# Substitutions in a Nanobody Against a DUF503 Domain-Containing Protein

The target is a DUF503 domain-containing protein from Chloroflexota.

Target sequence: MHIGACTLTLNIHSSRSLKDKRQILRSITDRLKHRFNVSVSEVDNNNSWTTATLGIVCVSNDKQFTNELISRAINFVNSDRLPIEILDTSTDIISGSN

Starting nanobody, with both chains numbered sequentially from their first residue: QVQLQESGGGLVQAGGSLRLSCAASGRTSGLLIMGWFRQAPGKEREFVTAINSDGGYTNYADSVKGRFTISRDNAKNTAYLQMNSLKPEDTAVYYCAGLQFNPDNPTKVDIYWGQGTQVTVSS

A model of the two together, with the target as the first chain:
């Protein structure tokens, strides 16, 4: 079994309020969930108008597939179509013999 | 600290059904994913199915698609696995698991495991 996890620290420099940030994040997370079979959530609750941390998780029995799915999700977030910038990426793969 | 307790395992004839339950207790508010894994004797633990907190993410191993259904009752902090059309190959210890991003280091995932419940499918 394999658990793919990724945290993305985002700069949303067009955001002018917490409301703006929430709207932009909702759009990003909805697009991710629609395109990829992944769990997406905000994992660090800060009061910044312009920064956010997203957590992305998937679980399968195929390590290669899990890695590729996480990579595709990251590439989607990093595309020119989104009004955000990735400041930091941390990935972790947990393989379960124990 | 999250504790998970499975129930509902047992002996069943091929073609039969079982429903497993996994009750979570403790600091459950951070559980993002609940899921089921299984381990047959001499084999590695394998992923069976998982569901996230709002039900928007689900995944099933190919070997159980169409036969198994995961659900979650957040009011009871409980996940359920409905297993239909059981086969001898489904014989294993079934483990419930819970996953959360570590609140002190959100780049890491914490995994909480239940003690397991035996499912035996006779031919």
């Amino acid at each position: 079994m394999h658990i793919g996890a990724c945290t993305l620290t985002l700069n949303i420099h067009s955001s002018r309020s917490l409301k703006d940030k929430r709207q932009i994040l909702r759009s990003i997370t909805d697009r991710l969930k629609h395109r990829f079979n992944v769990s997406v959530s905000e994992v660090d609750n800060n009061n910044s108008w312009t920064t956010a941390t997203l957590g992305i998780v998937c679980v399968s029995n195929d390590k290669q597939f899990t890695n590729e799915l996480i990579s595709r999700a990251i590439n989607f977030v990093n595309s020119d179509r989104l009004p955000i910038e990735i400041l930091d990426t941390s990935t972790d793969i947990i393989s379960g013999s124990n | 600290q999250v504790q998970l307790q499975e129930s509902g395992g047992g002996l069943v004839q091929a073609g039969g059904s079982l429903r497993l339950s996994c009750a979570a207790s403790g600091r459950t508010s951070g559980l993002l994913i609940m899921g089921w894994f299984r381990q047959a004797p001499g084999k590695e633990r394998e992923f069976v199915t998982a569901i996230n907190s709002d039900g928007g993410y689900t995944n099933y191993a190919d070997s159980v698609k169409g036969r198994f259904t995961i659900s979650r009752d957040n009011a009871k902090n409980t996940a359920y696995l409905q297993m239909n059309s059981l086969k001898p190959e489904d014989t294993a210890v079934y483990y419930c698991a819970g996953l959360q991003f570590n609140p002190d280091n959100p780049t890491k995932v914490d995994i909480y495991w239940g003690q397991g419940t035996q499912v035996t499918v006779s031919s």

Structures and outcomes alike are computed, not measured: each effect was inferred by comparing how a structure prediction model scored the interface with and without the change, and real binding remains unknown.

## Round 1: isoleucine 33 to valine

The substitution was isoleucine 33 to valine, in CDR1. Applied to the starting binder, it was predicted to yield a much looser binder of the target, so the starting design remained the working design. Ile33 had made only marginal contact with the target's Ser39 and Val57, whereas Val33 packed against Val57. The binder's neighboring Leu32 also gained contact with the target's Ser41, while Thr58 lost a backbone hydrogen bond to the target's Asn37. These modest shifts do not account for so large a predicted fall.

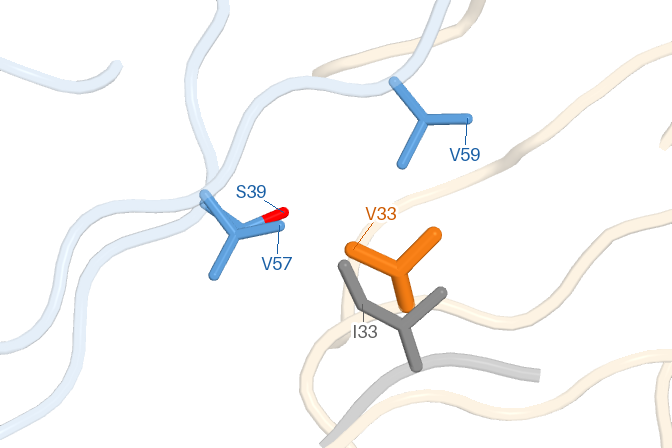
Isoleucine 33 to valine, with the old side chain in gray, the new one in orange, and target residues Ser39, Val57 and Val59 in blue. In every panel, a dashed line is a polar contact in that particular model; the text goes by what most predictions agree on, which may be fewer bonds.

## Round 2: asparagine 52 to proline, phenylalanine 101 to leucine, proline 106 to glycine

Three substitutions came together: asparagine 52 to proline in CDR2, and phenylalanine 101 to leucine and proline 106 to glycine in CDR3. Predicted affinity for the target was sharply reduced, and the working design stayed unchanged. Before, Asn52 packed on the target's Ser39, and Phe101 lay against its Ala5, Thr7, Val43, Gly55 and Val57; Pro106 only grazed Thr7 and Val43. Afterward the model could not place the binder reliably, so no new contacts can be read. Leucine lacks phenylalanine's aromatic ring, which may have weakened the central packing, but the three changes cannot be separated.

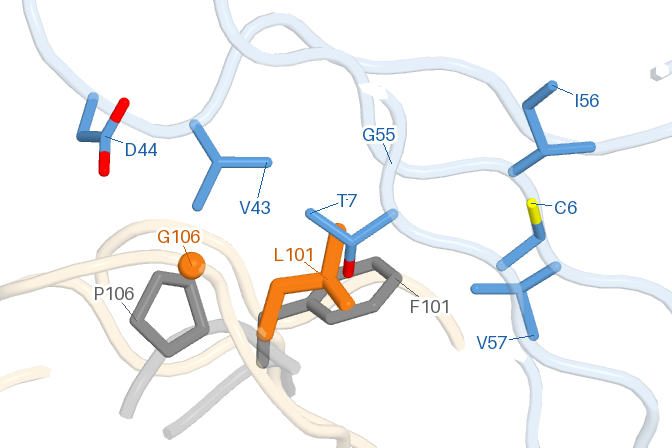
Phenylalanine 101 to leucine and proline 106 to glycine, near target residues Thr7, Val43, Gly55 and Val57.

## Round 3: glycine 56 to serine

The substitution was glycine 56 to serine, in CDR2. The variant's affinity for the target was estimated to be higher than that of the working design, and it became the new working design. Gly56 had no consistent contact with the target. Ser56 packed against the target's Lys33, a helix residue. The likely reason is simple: serine offers a small polar side chain where glycine has none.

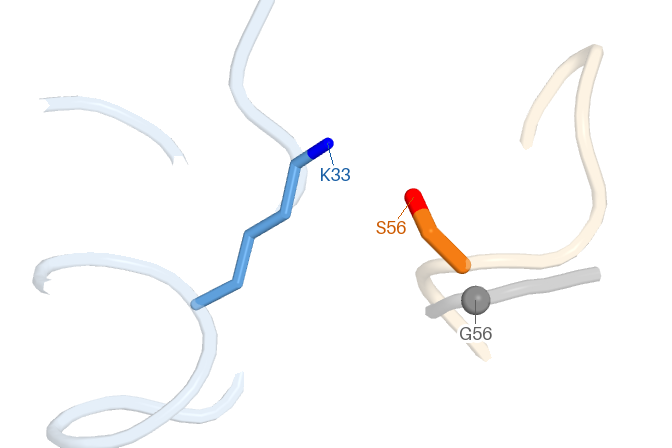
Glycine 56 to serine, beside target residue Lys33.

## Round 4: leucine 32 to aspartate, serine 56 to threonine, proline 106 to arginine

This round combined leucine 32 to aspartate, serine 56 to threonine and proline 106 to arginine. With all three in the binder, predicted affinity for the target held about level, and the working design was kept. Leu32 had made slight contact with the target's Ser39, Ser41 and Val57; Asp32 instead formed a hydrogen bond to Ser39. Thr56 touched Lys33 less firmly than Ser56 had. Arg106 packed on the target's Val43 and hydrogen-bonded to its backbone, where Pro106 had offered little. The binder's Val109 also gained packing on the target's Ala5. Gains and losses may have offset one another, though the combination hides each share.

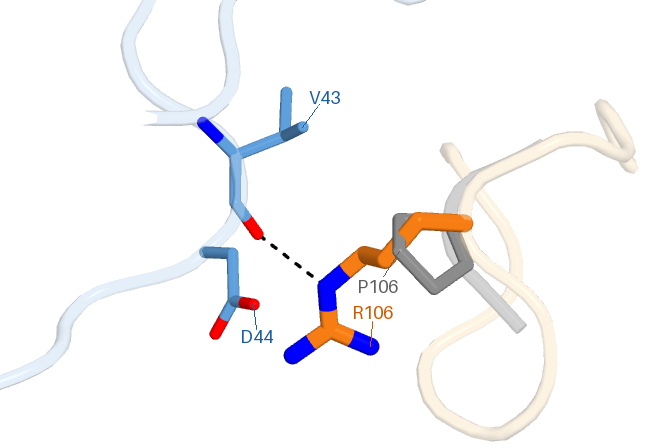
Proline 106 to arginine, near target residues Val43 and Asp44.

## Round 5: threonine 58 to isoleucine

The substitution was threonine 58 to isoleucine, in CDR2. With it in place, the binder was predicted to bind the target better, and the change was carried forward. The contacts offer no explanation. Thr58 had made a backbone hydrogen bond to the target's Asn37, while Ile58 was left with only marginal contact there. The predicted gain therefore came despite a lost interaction, and its source is unclear.

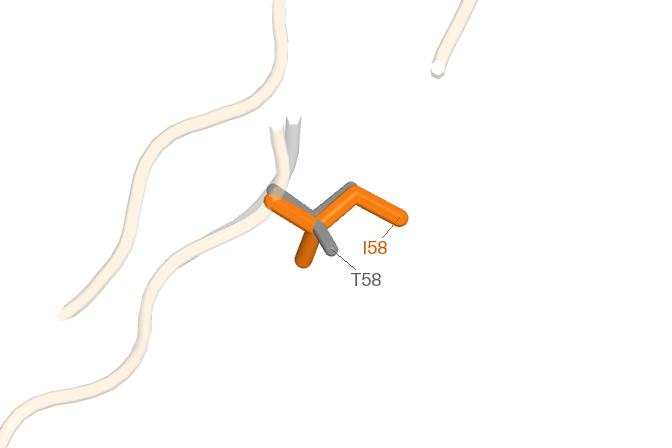
Threonine 58 to isoleucine, with no target residue close enough to be drawn.

## Round 6: serine 56 to valine

The substitution was serine 56 to valine. Predicted affinity decreased relative to the working design, which kept Ser56. Both side chains packed on the target's Lys33, so contact itself was not lost, and the binder's Ile33 even gained packing on the target's Ser39. The difference may lie in polarity: valine is hydrophobic and cannot hydrogen-bond through its side chain, making it a less natural neighbor for a charged lysine than serine.

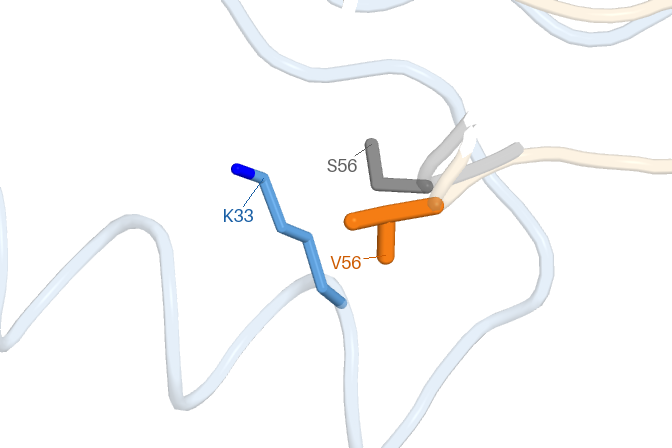
Serine 56 to valine, beside target residue Lys33.

## Round 7: asparagine 52 to glycine, serine 56 to asparagine, phenylalanine 101 to asparagine

Here asparagine 52 to glycine, serine 56 to asparagine and phenylalanine 101 to asparagine were made together. The result was predicted to be a far looser binder of the target, and the working design stood. In that design Asn52 packed on and hydrogen-bonded to the target's Ser39, Ser56 packed on Lys33, and Phe101 packed on Val43, Gly55 and Val57. The altered complex could not be modelled with confidence. Polar asparagine is probably a poor replacement for phenylalanine beside those valines, although the other two changes may have contributed.

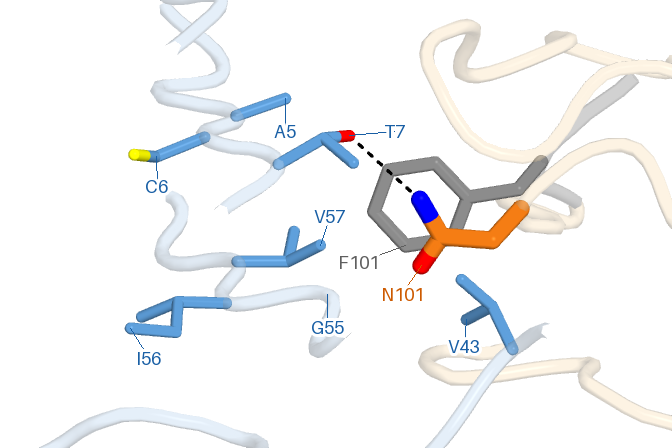
Phenylalanine 101 to asparagine, near target residues Val43, Gly55 and Val57.

## Round 8: leucine 32 to phenylalanine

The substitution was leucine 32 to phenylalanine, in CDR1. Affinity for the target was predicted to be reduced, and Leu32 was retained. Leu32 had only brushed the target's Ser39, Ser41 and Val57. Phe32 packed more definitely on Val57, but the binder's Val109 lost its packing on the target's Ile94. One possible reading is that the bulkier ring gained contact locally at the expense of contact elsewhere.

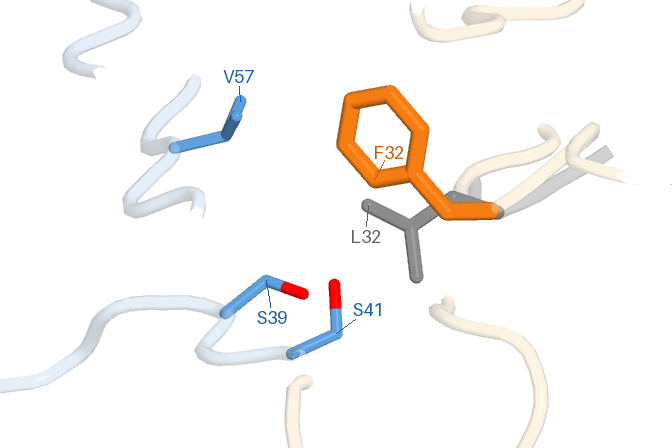
Leucine 32 to phenylalanine, near target residues Ser39, Ser41 and Val57.

## Round 9: leucine 32 to glutamine, isoleucine 33 to valine, valine 109 to leucine

Leucine 32 to glutamine, isoleucine 33 to valine and valine 109 to leucine were introduced together. The variant's affinity for the target was estimated to be higher than that of the working design, and all three changes were carried forward. Gln32 packed on the target's Ser41 and hydrogen-bonded to Ser39 and to the backbone of Ser39 and Gly55. Val33 packed on Val57. Leu109 kept Val109's contact with Ile94 and added Ala5, while the binder's Phe101 gained Cys6. Glutamine's polarity plausibly suits the serines, but the credit cannot be divided. Valine 33 alone had been predicted to be harmful in the starting design, so its effect appears to depend on context.

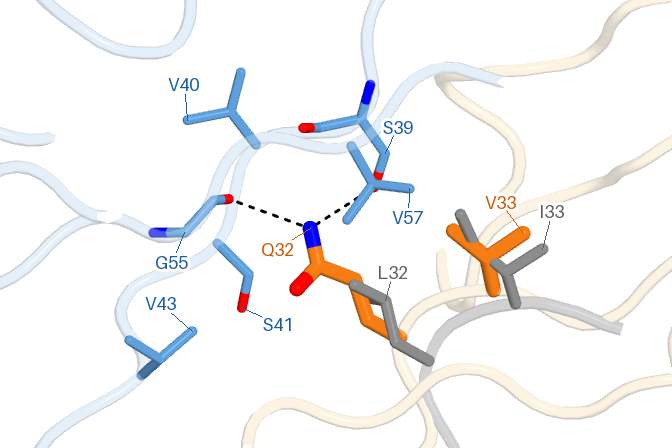
Leucine 32 to glutamine and isoleucine 33 to valine, near target residues Ser39, Ser41, Gly55 and Val57.

## Round 10: threonine 107 to tyrosine

The substitution was threonine 107 to tyrosine, in CDR3. When it was put into the binder, predicted affinity for the target held steady, and Thr107 was kept. Thr107 packed on the target's Ser90. Tyr107 retained that contact, added packing on Thr7 and formed a hydrogen bond to Thr9. The contacts do not show why these additions brought no predicted gain.

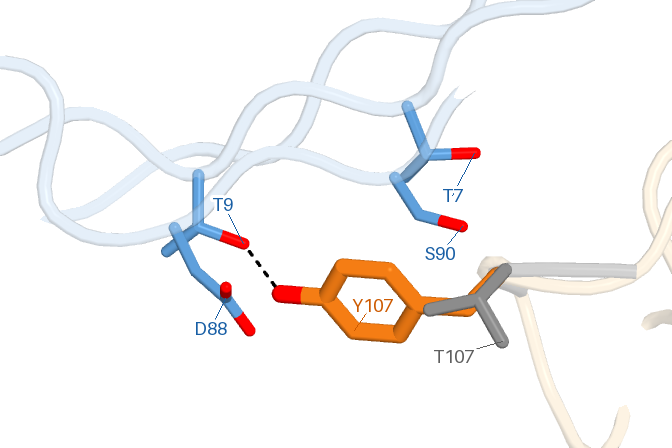
Threonine 107 to tyrosine, near target residues Thr7, Thr9 and Ser90.

## Round 11: asparagine 52 to threonine, phenylalanine 101 to tyrosine, isoleucine 111 to valine

This set comprised asparagine 52 to threonine, phenylalanine 101 to tyrosine and isoleucine 111 to valine. With it in place, the binder was predicted to bind the target much worse, so the working design was unchanged. Thr52 still packed on the target's Ser39 but lost asparagine's hydrogen bond. Tyr101 hydrogen-bonded to the backbone of Cys6 and Ile56, yet gave up packing on Ala5, Cys6 and Ile56. Val111 kept contact with Ile3 but not Ile94, perhaps because it is smaller than isoleucine. Elsewhere, Gln32 lost its hydrogen bond to the backbone of Ser39, and Ile58 its backbone hydrogen bond to Asn37. New hydrogen bonds did not rescue the combination.

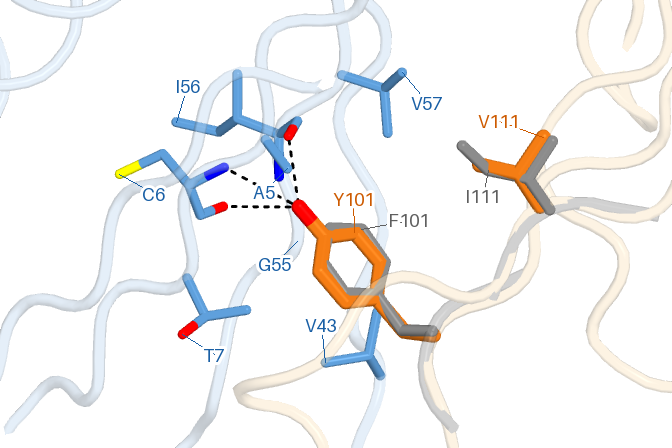
Phenylalanine 101 to tyrosine and isoleucine 111 to valine, near target residues Ala5, Cys6, Gly55 and Ile56.

## Round 12: isoleucine 58 to threonine

The substitution was isoleucine 58 to threonine, restoring the starting residue. Predicted affinity was matched to that of the working design, which kept Ile58. Both residues made a backbone hydrogen bond to the target's Asn37. Because the backbone supplies this interaction, it probably depends little on which of the two side chains is present. The earlier predicted advantage of isoleucine was not evident in this later design.

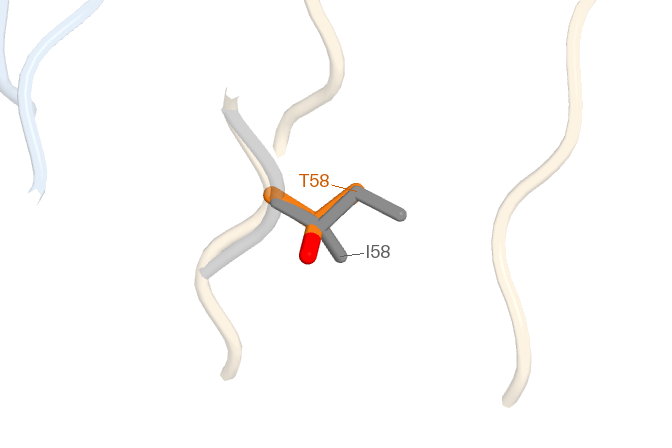
Isoleucine 58 to threonine, with no target residue close enough to be drawn.

## Round 13: valine 33 to isoleucine, asparagine 52 to serine, tyrosine 57 to arginine

Valine 33 to isoleucine, asparagine 52 to serine and tyrosine 57 to arginine were combined. They were predicted to yield a far looser binder of the target, and none was kept. Ile33 still packed on the target's Val57 and added Ser39, but Ser52 barely met Ser39. Tyr57 had packed on Asn37, Val38 and Ser39 and hydrogen-bonded to the backbone of Val59; Arg57 kept only slight contact with Asn37. The binder's Ser56 and Asn59 also lost their contacts with Lys33 and Val59. Arginine lacks tyrosine's aromatic ring, a plausible part of the loss, though not an isolated one.

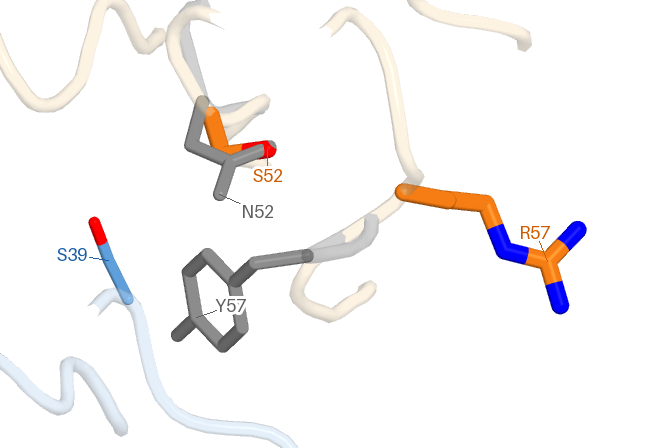
Tyrosine 57 to arginine and asparagine 52 to serine, with the old binder laid onto the new pose and target residue Ser39 shown.

## Round 14: proline 106 to alanine

The substitution was proline 106 to alanine, in CDR3. Affinity for the target was predicted to be unchanged, and Pro106 stayed. Pro106 had made only light contact with the target's Thr7, Val43 and Asp44. Ala106 formed a backbone hydrogen bond to Thr7, an interaction proline's backbone nitrogen, lacking a hydrogen, is less equipped to make. It brought no clear predicted benefit.

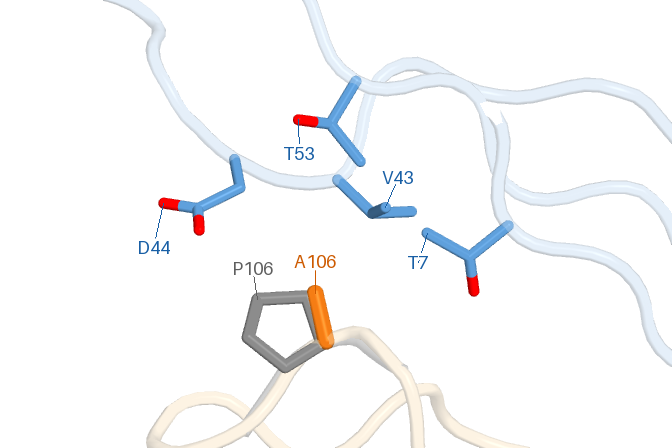
Proline 106 to alanine, near target residues Thr7, Val43 and Asp44.

## Round 15: asparagine 59 to glutamate

The substitution was asparagine 59 to glutamate, in CDR2. The variant's affinity for the target was estimated to be close to that of the working design, and Asn59 was retained. Its side chain had hydrogen-bonded to the backbone of the target's Val59. Glu59 instead hydrogen-bonded to Asn37. One polar interaction replaced another, which may explain the level result.

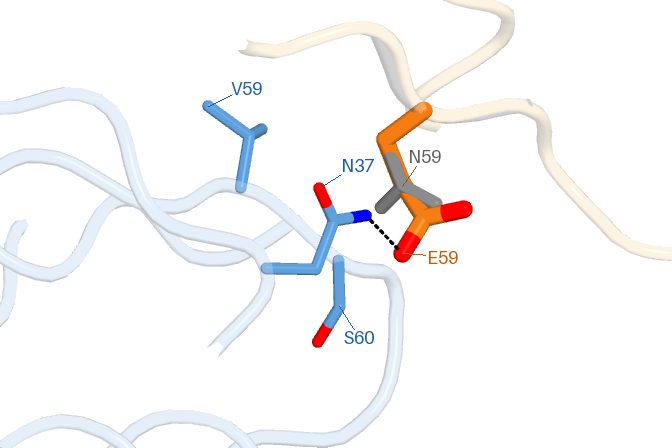
Asparagine 59 to glutamate, near target residues Asn37, Val59 and Ser60.

## Round 16: serine 56 to arginine, phenylalanine 101 to tyrosine, leucine 109 to threonine

The three substitutions were serine 56 to arginine, phenylalanine 101 to tyrosine and leucine 109 to threonine. With them in the binder, predicted affinity for the target fell steeply, and the working design was retained. It had Ser56 against the target's Lys33, Leu109 against Ala5 and Ile94, and Phe101 against a broad patch from Ala5 to Val57. No reliable arrangement of the new complex emerged. Arginine and Lys33 are both positively charged, so repulsion may have contributed, but the combination leaves the cause open.

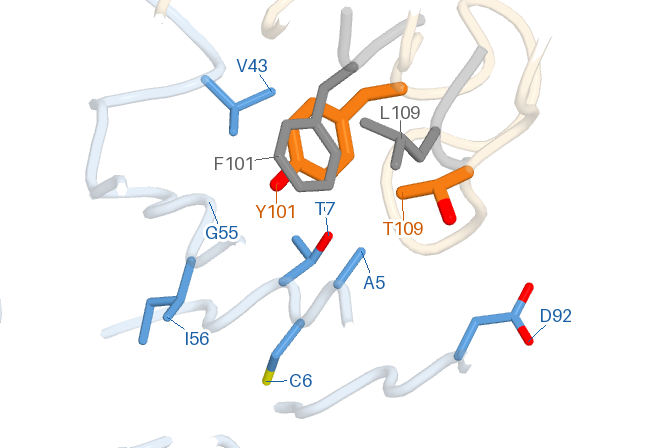
Phenylalanine 101 to tyrosine and leucine 109 to threonine, near target residues Ala5, Cys6, Val43 and Gly55.

## The final design

The best design overall was the one reached in round 9. It carries glutamine 32, valine 33, serine 56, isoleucine 58 and leucine 109, and is predicted to bind far better than the starting nanobody.

Final sequence: QVQLQESGGGLVQAGGSLRLSCAASGRTSGLQVMGWFRQAPGKEREFVTAINSDGSYINYADSVKGRFTISRDNAKNTAYLQMNSLKPEDTAVYYCAGLQFNPDNPTKLDIYWGQGTQVTVSS

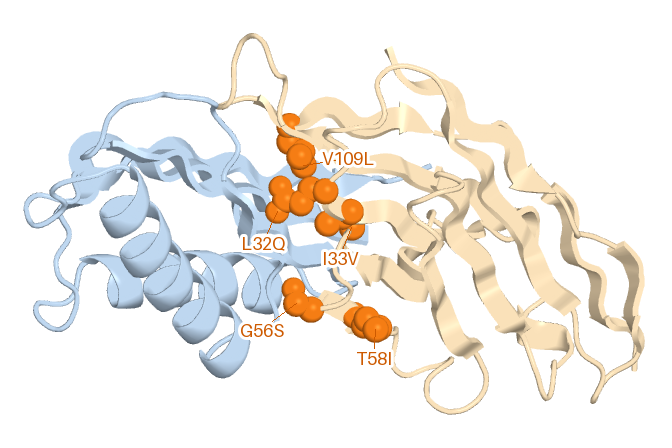
The whole final complex, with the target in pale blue, the binder in pale orange, and side chains that differ from the start as orange spheres.

## What this target wants from a binder

The predictions favor a hydrophobic CDR3 core. Phe101 covers the target's Ala5, Cys6, Val43, Gly55, Ile56 and Val57; leucine, asparagine and tyrosine there all appeared in sets with large predicted losses, though never alone. Leu109 and Ile111 extend this packing to Ile94.

Around the target's Ser39, polar side chains look suitable. Asn52 packs and hydrogen-bonds there, and every set that replaced it fared far worse, again without isolating it. Gln32 belongs to a favorable trio, whereas phenylalanine 32 alone was predicted to be worse. Tyr57 merits caution too, since its one replacement, arginine, came within a poor set.

Near Lys33, a small polar residue is favored: serine 56 improved on glycine, and valine was worse. Asp54, never varied, forms a modelled salt bridge with the same lysine. Extra positive charge here is best avoided, on chemical grounds more than direct evidence.

Positions 58, 59, 106 and 107 tolerated at least one alternative in the later design, so they offer freedom more than clear gains. Valine 33 should be judged only in context. Above all, the predictions favor preserving the central packing over adding isolated hydrogen bonds.